User: What surface of acylphosphatase does this nanobody cover?

Target: MSEEKRVKLVIFGIVQGVFYRTSAIKEAKMLTIVGWIKNRSDSSVECIAEGTRSNLEKFISWCKNGPPHAKVERIDVEWLEPTNEFTNFEIKYY

Starting nanobody: QVQLVESGGGLVQAEGSLRLSCLVSGDISSDYLLGWYRQAPGKQREFVARINYYGYTSYADSVRGRFTISKDNSKKTLYLQMGSLQPEDTAVYYCRLNSYGAYWGQGTQVTVSS

Reply: It covers a mostly polar patch of the target: a helix end and the residues following it (Lys29 to Val34), Glu4, Thr52, Asn55 and the loop from Asn84 to Asn88. Numbering is sequential along each chain, with no antibody scheme. All structures and binding outcomes here are computed, with no affinity measurements behind them.

User: Call the best design so far the parent. Should I expect the nanobody swaps Ser29→Val, Tyr32→His and Asn52→Gln to boost binding?

Reply: No, expect a steep decline. In CDR2, Asn52 hydrogen-bonds to the backbone of target Lys29, while the two CDR1 residues make little or no contact. The mutant has no reliable pose, and no swap can be singled out.

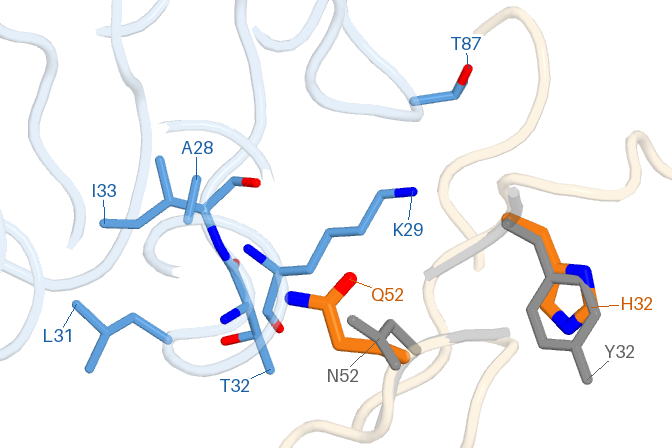
Asn52→Gln and Tyr32→His overlaid on the parent's pose near target Lys29 and Thr87, with old side chains gray, new ones orange and target residues blue. Throughout, dashed lines are the polar contacts of just the one model drawn; the discussion ignores those that don't recur across predictions.

User: Does Asn52→Gln with Ser99→His undermine what the parent does well?

Reply: Yes, the prediction falls sharply, again without a settled pose. Ser99 in CDR3 only grazes target Thr87, so suspicion falls on glutamine, whose extra carbon may misplace the amide.

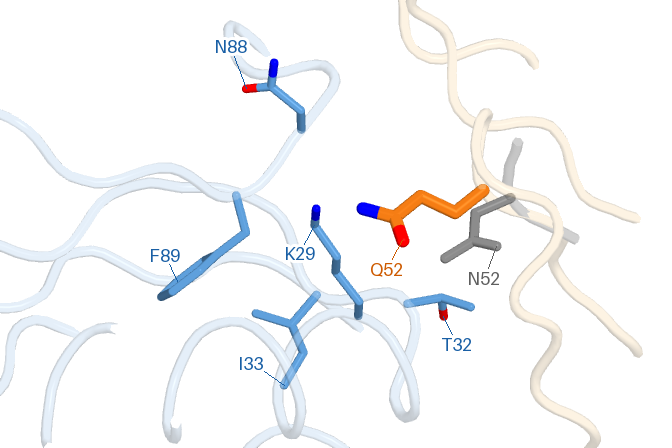
Asn52→Gln near target Lys29 and Thr32.

User: Do Leu33→Val, Tyr56→Val and Ser58→Asn leave binding intact?

Reply: No, predicted binding is badly impaired. Tyr56 rests against target Lys29 and Met30, Ser58 hydrogen-bonds to target Thr32 and Asn55, and Leu33 makes slight contact. No dependable pose emerges; valine may be too short to replace the ring.

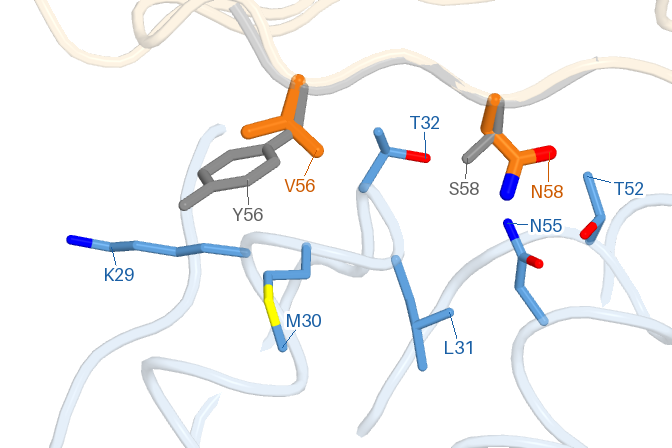
Ser58→Asn and Tyr56→Val overlaid near target Lys29, Met30, Thr32 and Asn55.

User: Is the interaction likely to be reinforced by Ala102→Leu?

Reply: Yes, likely greatly reinforced. This CDR3 alanine has no lasting contact, whereas leucine reaches target Asn84. Hydrogen bonds also appear from binder Asp31 to target Thr87, and from binder Ser58 and Asn98 to the backbones of target Leu31 and Asn84. The added packing may settle the whole interface. This mutant becomes the parent.

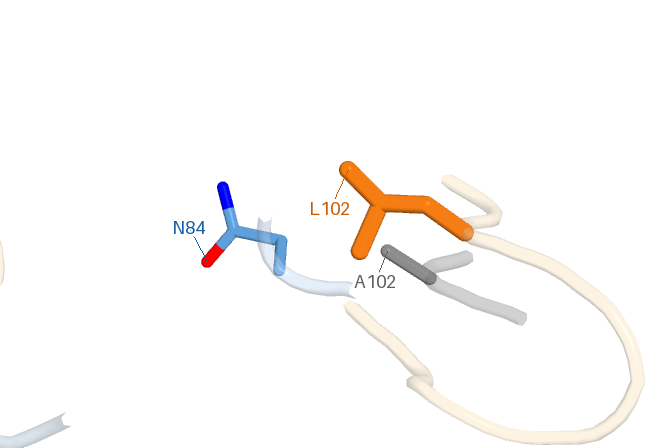
Ala102→Leu beside target Asn84.

User: Is binding worse or better with Tyr53→Gln and Thr57→Ser?

Reply: Better, by prediction, so both CDR2 swaps carry forward. Gln53 brushes target Thr87 and Asn88, where tyrosine had no steady contact, and Ser57 skims target Thr32 as threonine did. Binder Asp31 loses its bond to Thr87, so the contacts hardly explain the gain.

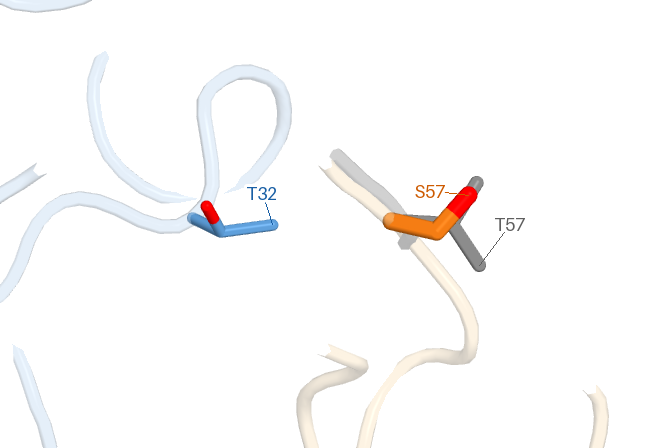
Thr57→Ser beside target Thr32.

User: Should I expect a boost from Asn52→Lys, Gln53→Leu and Ser99→Gln?

Reply: No, expect a large drop, with no trustworthy pose. Of the three original residues, only Asn52 makes a hydrogen bond to the target, and a long, charged lysine may fit poorly there.

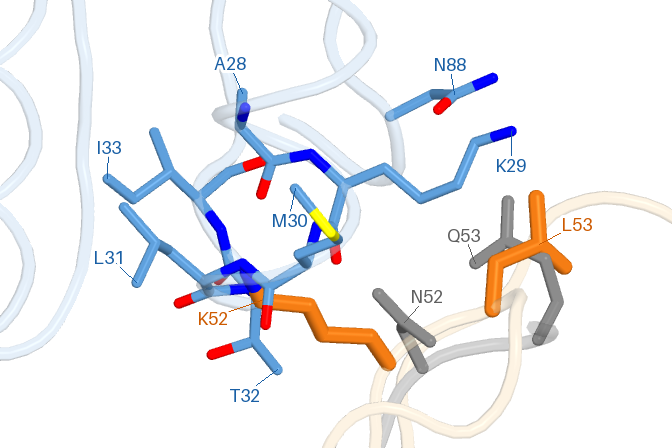
Asn52→Lys and Gln53→Leu overlaid near target Lys29 and Asn88.

User: Does Asn52→Ile undermine the parent?

Reply: Yes, severely in the prediction. Isoleucine lies against target Lys29 and Thr32, but its side chain cannot make the backbone hydrogen bond. Nonpolar contact seems a poor substitute here.

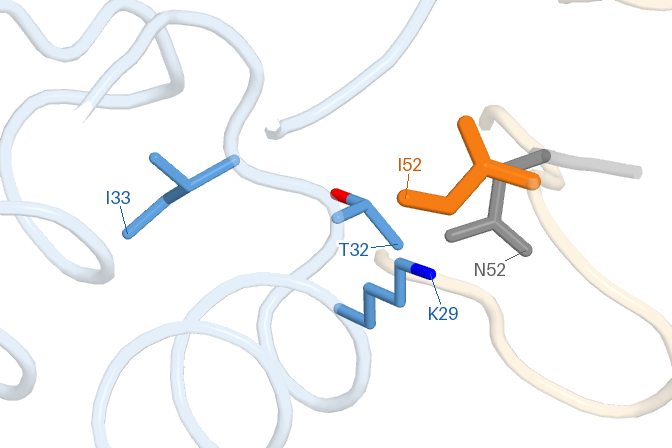
Asn52→Ile beside target Lys29 and Thr32.

User: Does binding survive Arg50→Tyr, Ser57→Gly and Arg96→Tyr?

Reply: No, it is predicted to suffer heavily, and the pose becomes uncertain. Arg50 in CDR2 forms a salt bridge with target Glu4 and bonds to the target's Thr32 backbone, while Arg96 in CDR3 bonds to target Asn84. Rigid rings may not replace those flexible donors, and glycine could loosen the loop.

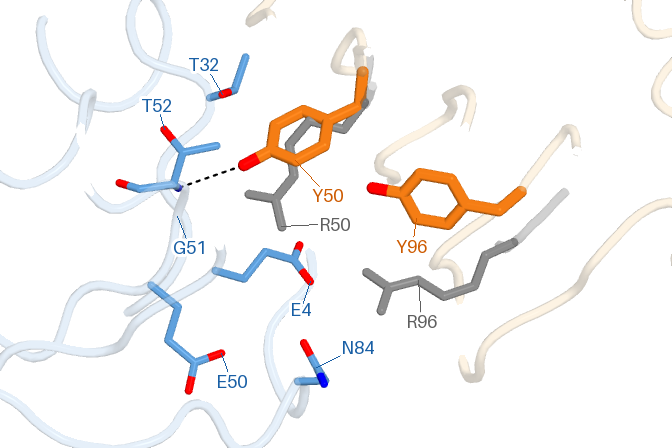
Arg50→Tyr and Arg96→Tyr near target Glu4, Thr32 and Asn84.

User: Are Arg50→Glu, Ser58→Thr and Asn98→Tyr likely to reinforce the interaction?

Reply: No, they likely weaken it greatly, leaving no credible pose. Glutamate would face the like charge of target Glu4, threonine could crowd Ser58's hydrogen bonds, and tyrosine removes an amide bonded to the backbone of target Asn84 and Phe86. Any could be responsible.

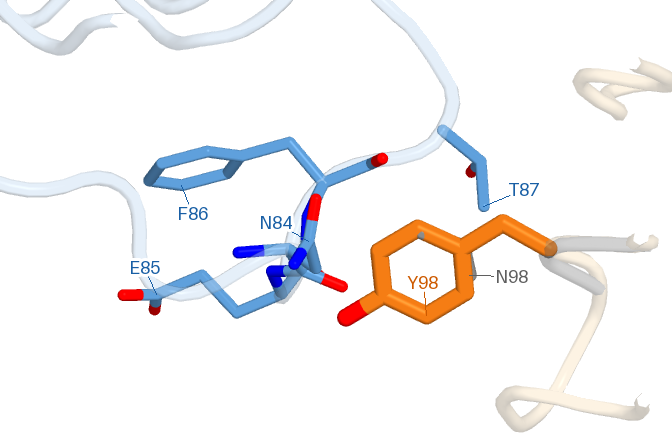
Asn98→Tyr overlaid near target Asn84, Phe86 and Thr87.

User: Worse or better with Asp31→Ser and Asn98→Arg?

Reply: Predicted to be much worse. Ser31 gives up aspartate's contacts with target Thr87 and Asn88. Arg98 gains a salt bridge to target Glu50 and still bonds to target Asn84, but loses both backbone bonds. The new charge pair apparently cannot cover these losses.

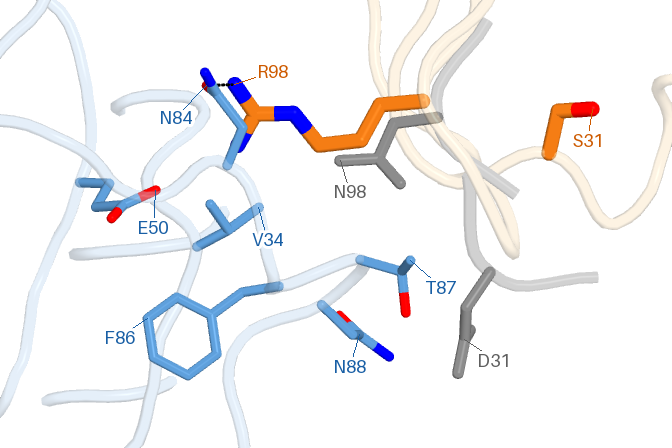
Asn98→Arg and Asp31→Ser near target Glu50, Asn84, Thr87 and Asn88.

User: Should I expect Asn52→Asp to boost binding?

Reply: No, expect a sharp decline and no clear pose. Aspartate keeps asparagine's shape but is charged and cannot donate a hydrogen bond. That suggests the backbone of target Lys29 needs a donor.

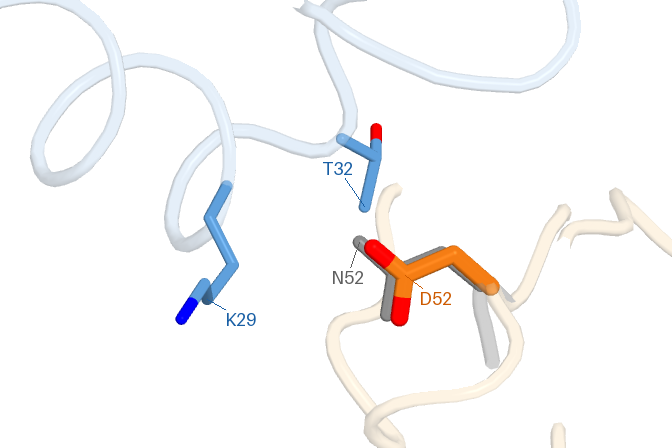
Asn52→Asp overlaid near target Lys29 and Thr32.

User: Do Asp31→Ser, Tyr32→Trp and Arg50→Ile undermine the parent?

Reply: No, they are predicted to build on it, and all carry forward. Ser31 bonds to target Thr87 instead of Asn88, and Trp32, like tyrosine, only grazes Thr87. Ile50 still packs against target Thr32 but gives up arginine's salt bridge and backbone bond, and binder Ser58 loses its bond to target Leu31. The contacts don't explain the gain, but the salt bridge looks dispensable here.

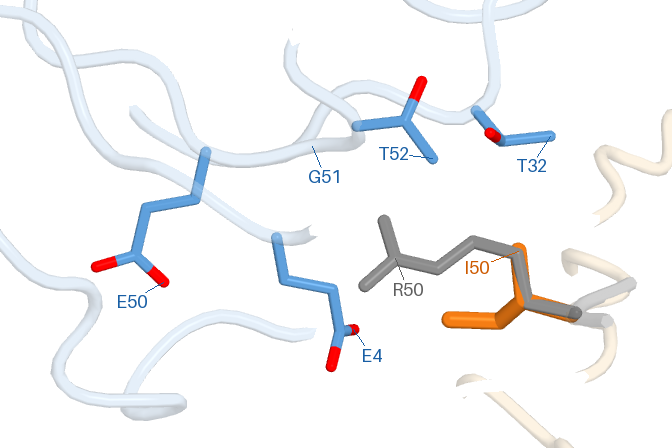
Arg50→Ile near target Glu4 and Thr32.

User: Do Ser31→Asp, Gln53→Tyr and Ser57→Thr leave binding intact?

Reply: No, computed binding drops steeply, with no stable placement. Ser31's hydroxyl, bonded to target Thr87, goes, and two lightly touching residues grow. All three restore starting residues, so their effect probably depends on neighbors such as binder Trp32 and Ile50.

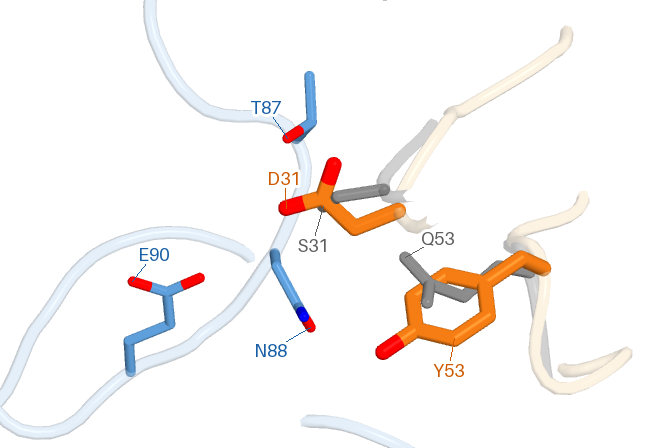
Ser31→Asp and Gln53→Tyr overlaid near target Thr87 and Asn88.

User: Is Tyr54→Leu likely to reinforce the interaction?

Reply: No, it likely does major damage. This CDR2 tyrosine spans target Lys29 and Asn88, touching both and hydrogen-bonding to Asn88. The mutant has no convincing pose, plausibly because leucine lacks both the ring and the hydroxyl.

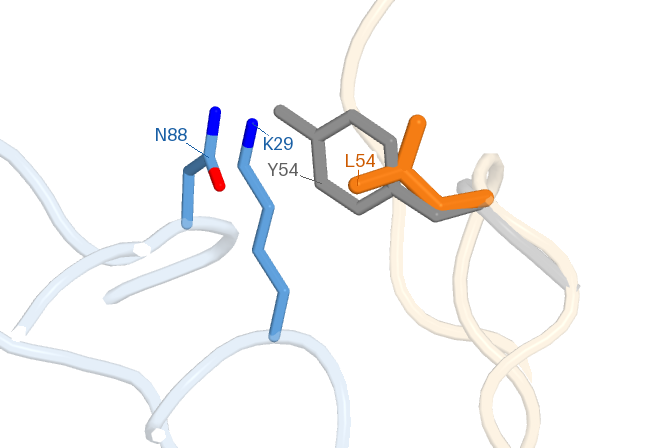
Tyr54→Leu overlaid near target Lys29 and Asn88.

User: Is binding worse or better with Trp32→Ser and Tyr54→Glu?

Reply: Far worse in the prediction, with the pose unresolved. Glutamate could in principle pair with target Lys29, but lacks tyrosine's flat packing surface. Removing tryptophan's bulk may also matter, despite its slight contact.

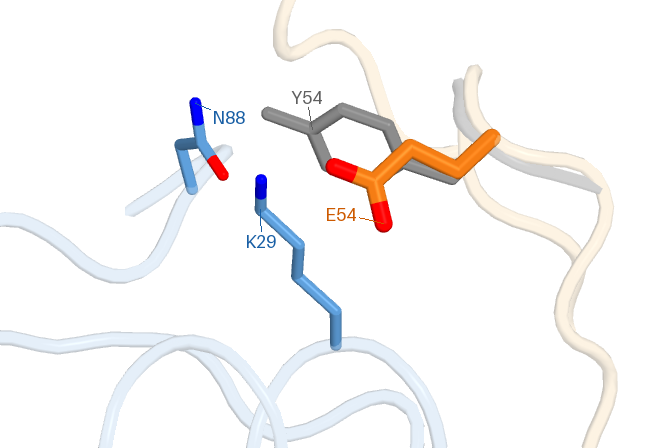
Tyr54→Glu overlaid near target Lys29 and Asn88.

User: Should I expect Leu33→Glu to help?

Reply: No, expect a large decline. Leu33 in CDR1 now sits against target Val34, and the mutant finds no reliable pose. Burying a charge beside that nonpolar side chain is probably costly.

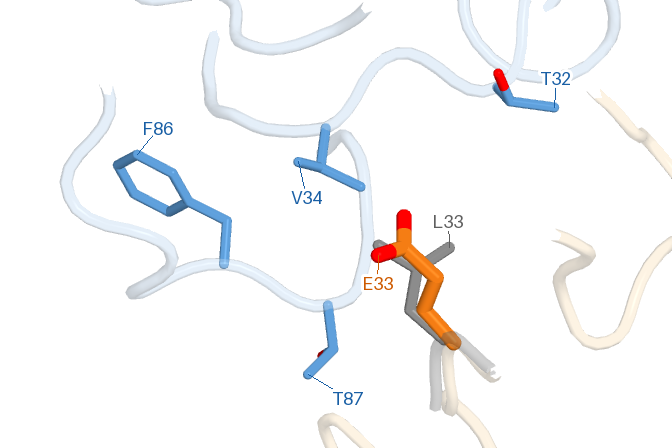
Leu33→Glu overlaid near target Thr32 and Val34.

User: Do Asn52→Gln, Tyr54→Glu and Ser58→Gln undermine the parent?

Reply: Yes, predicted binding falls far, and no pose is secure. Three CDR2 hydrogen-bonding residues change together, putting at risk the links to target Lys29, Asn88, Thr32 and Asn55.

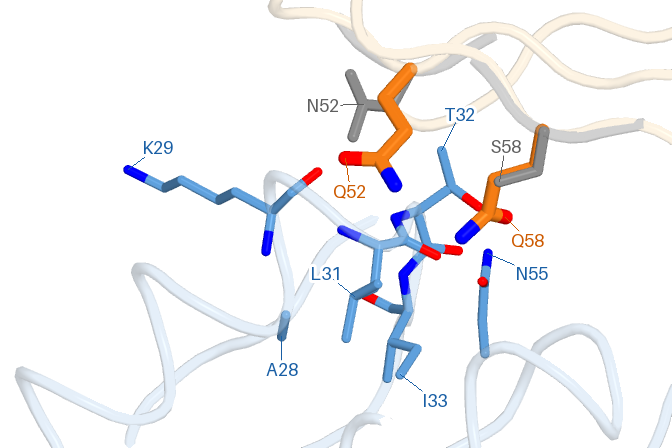
Ser58→Gln and Asn52→Gln overlaid near target Lys29, Thr32 and Asn55.

User: Do Trp32→Tyr, Ile50→Arg and Asn98→Lys leave binding intact?

Reply: No, it is predicted to be much weaker. Arg50 restores the salt bridge to target Glu4, binder Ser31 and Ser58 gain backbone bonds, and Tyr32 still grazes target Thr87. However, Lys98 merely lies against the target loop, losing the bonds to Asn84 and Phe86. That loss may outweigh the gains, though it isn't isolated.

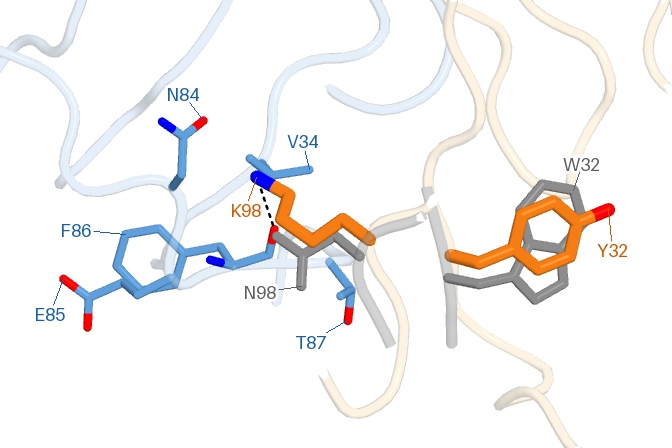
Asn98→Lys and Trp32→Tyr near target Asn84, Phe86 and Thr87.

User: Are Asn52→Arg and Ser57→Asp likely to reinforce the interaction?

Reply: No, they likely undermine it severely, with no dependable pose. Arginine can donate hydrogen bonds but is probably too long for asparagine's place by target Lys29. Aspartate also adds charge near target Thr32.

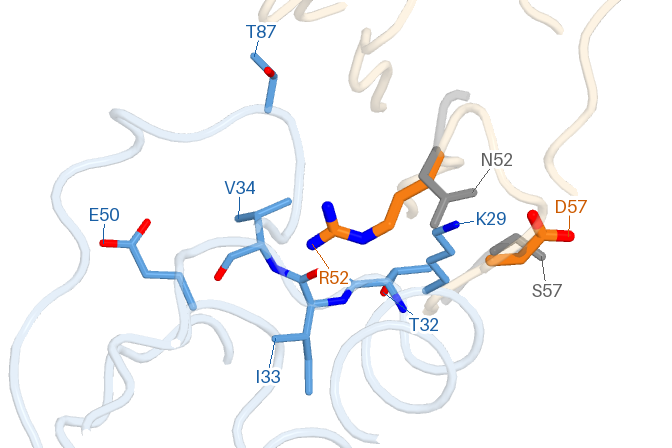
Asn52→Arg and Ser57→Asp overlaid near target Lys29 and Thr32.

User: Which design comes out best?

Reply: The one carrying Asp31→Ser, Tyr32→Trp, Arg50→Ile, Tyr53→Gln, Thr57→Ser and Ala102→Leu. It is predicted to bind far better than the start, with a confidently modelled interface.

Final nanobody: QVQLVESGGGLVQAEGSLRLSCLVSGDISSSWLLGWYRQAPGKQREFVAIINQYGYSSYADSVRGRFTISKDNSKKTLYLQMGSLQPEDTAVYYCRLNSYGLYWGQGTQVTVSS

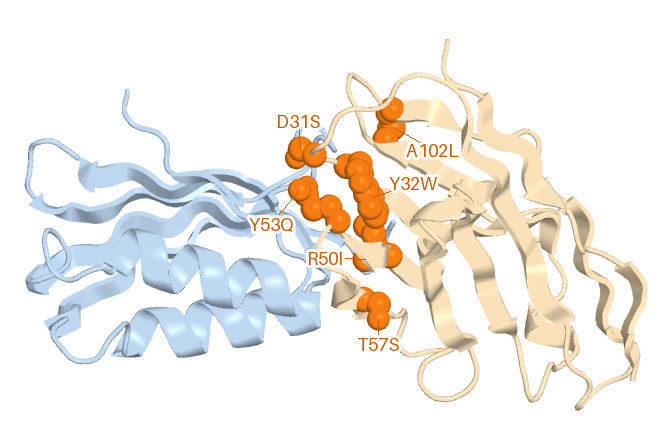
The final complex, with the target pale blue, the binder pale orange and changed side chains as orange spheres.

User: So what does this target want from a binder?

Reply: The predictions favor compact, neutral hydrogen-bonding side chains, supported by nonpolar packing. Single swaps support binder Asn52 at the target's Lys29 backbone, Tyr54 across Lys29 and Asn88, Leu33 against Val34, and Leu102 against Asn84.

Evidence from combined swaps also favors binder Asn98 at the target's Asn84 and Phe86 backbone, Ser58 at Thr32 and Asn55, Tyr56 over Lys29 and Met30, Arg96 at Asn84, Ser31 at Thr87, and Ile50 against Thr32. Framework Tyr37 and Phe47 cover target Glu4 and Thr52, but are never varied.

The predictions argue against replacing binder Asn52 or Asn98, removing the ring at 54, or putting an acid at 33. They also discourage trading backbone hydrogen bonds at 98 for a salt bridge.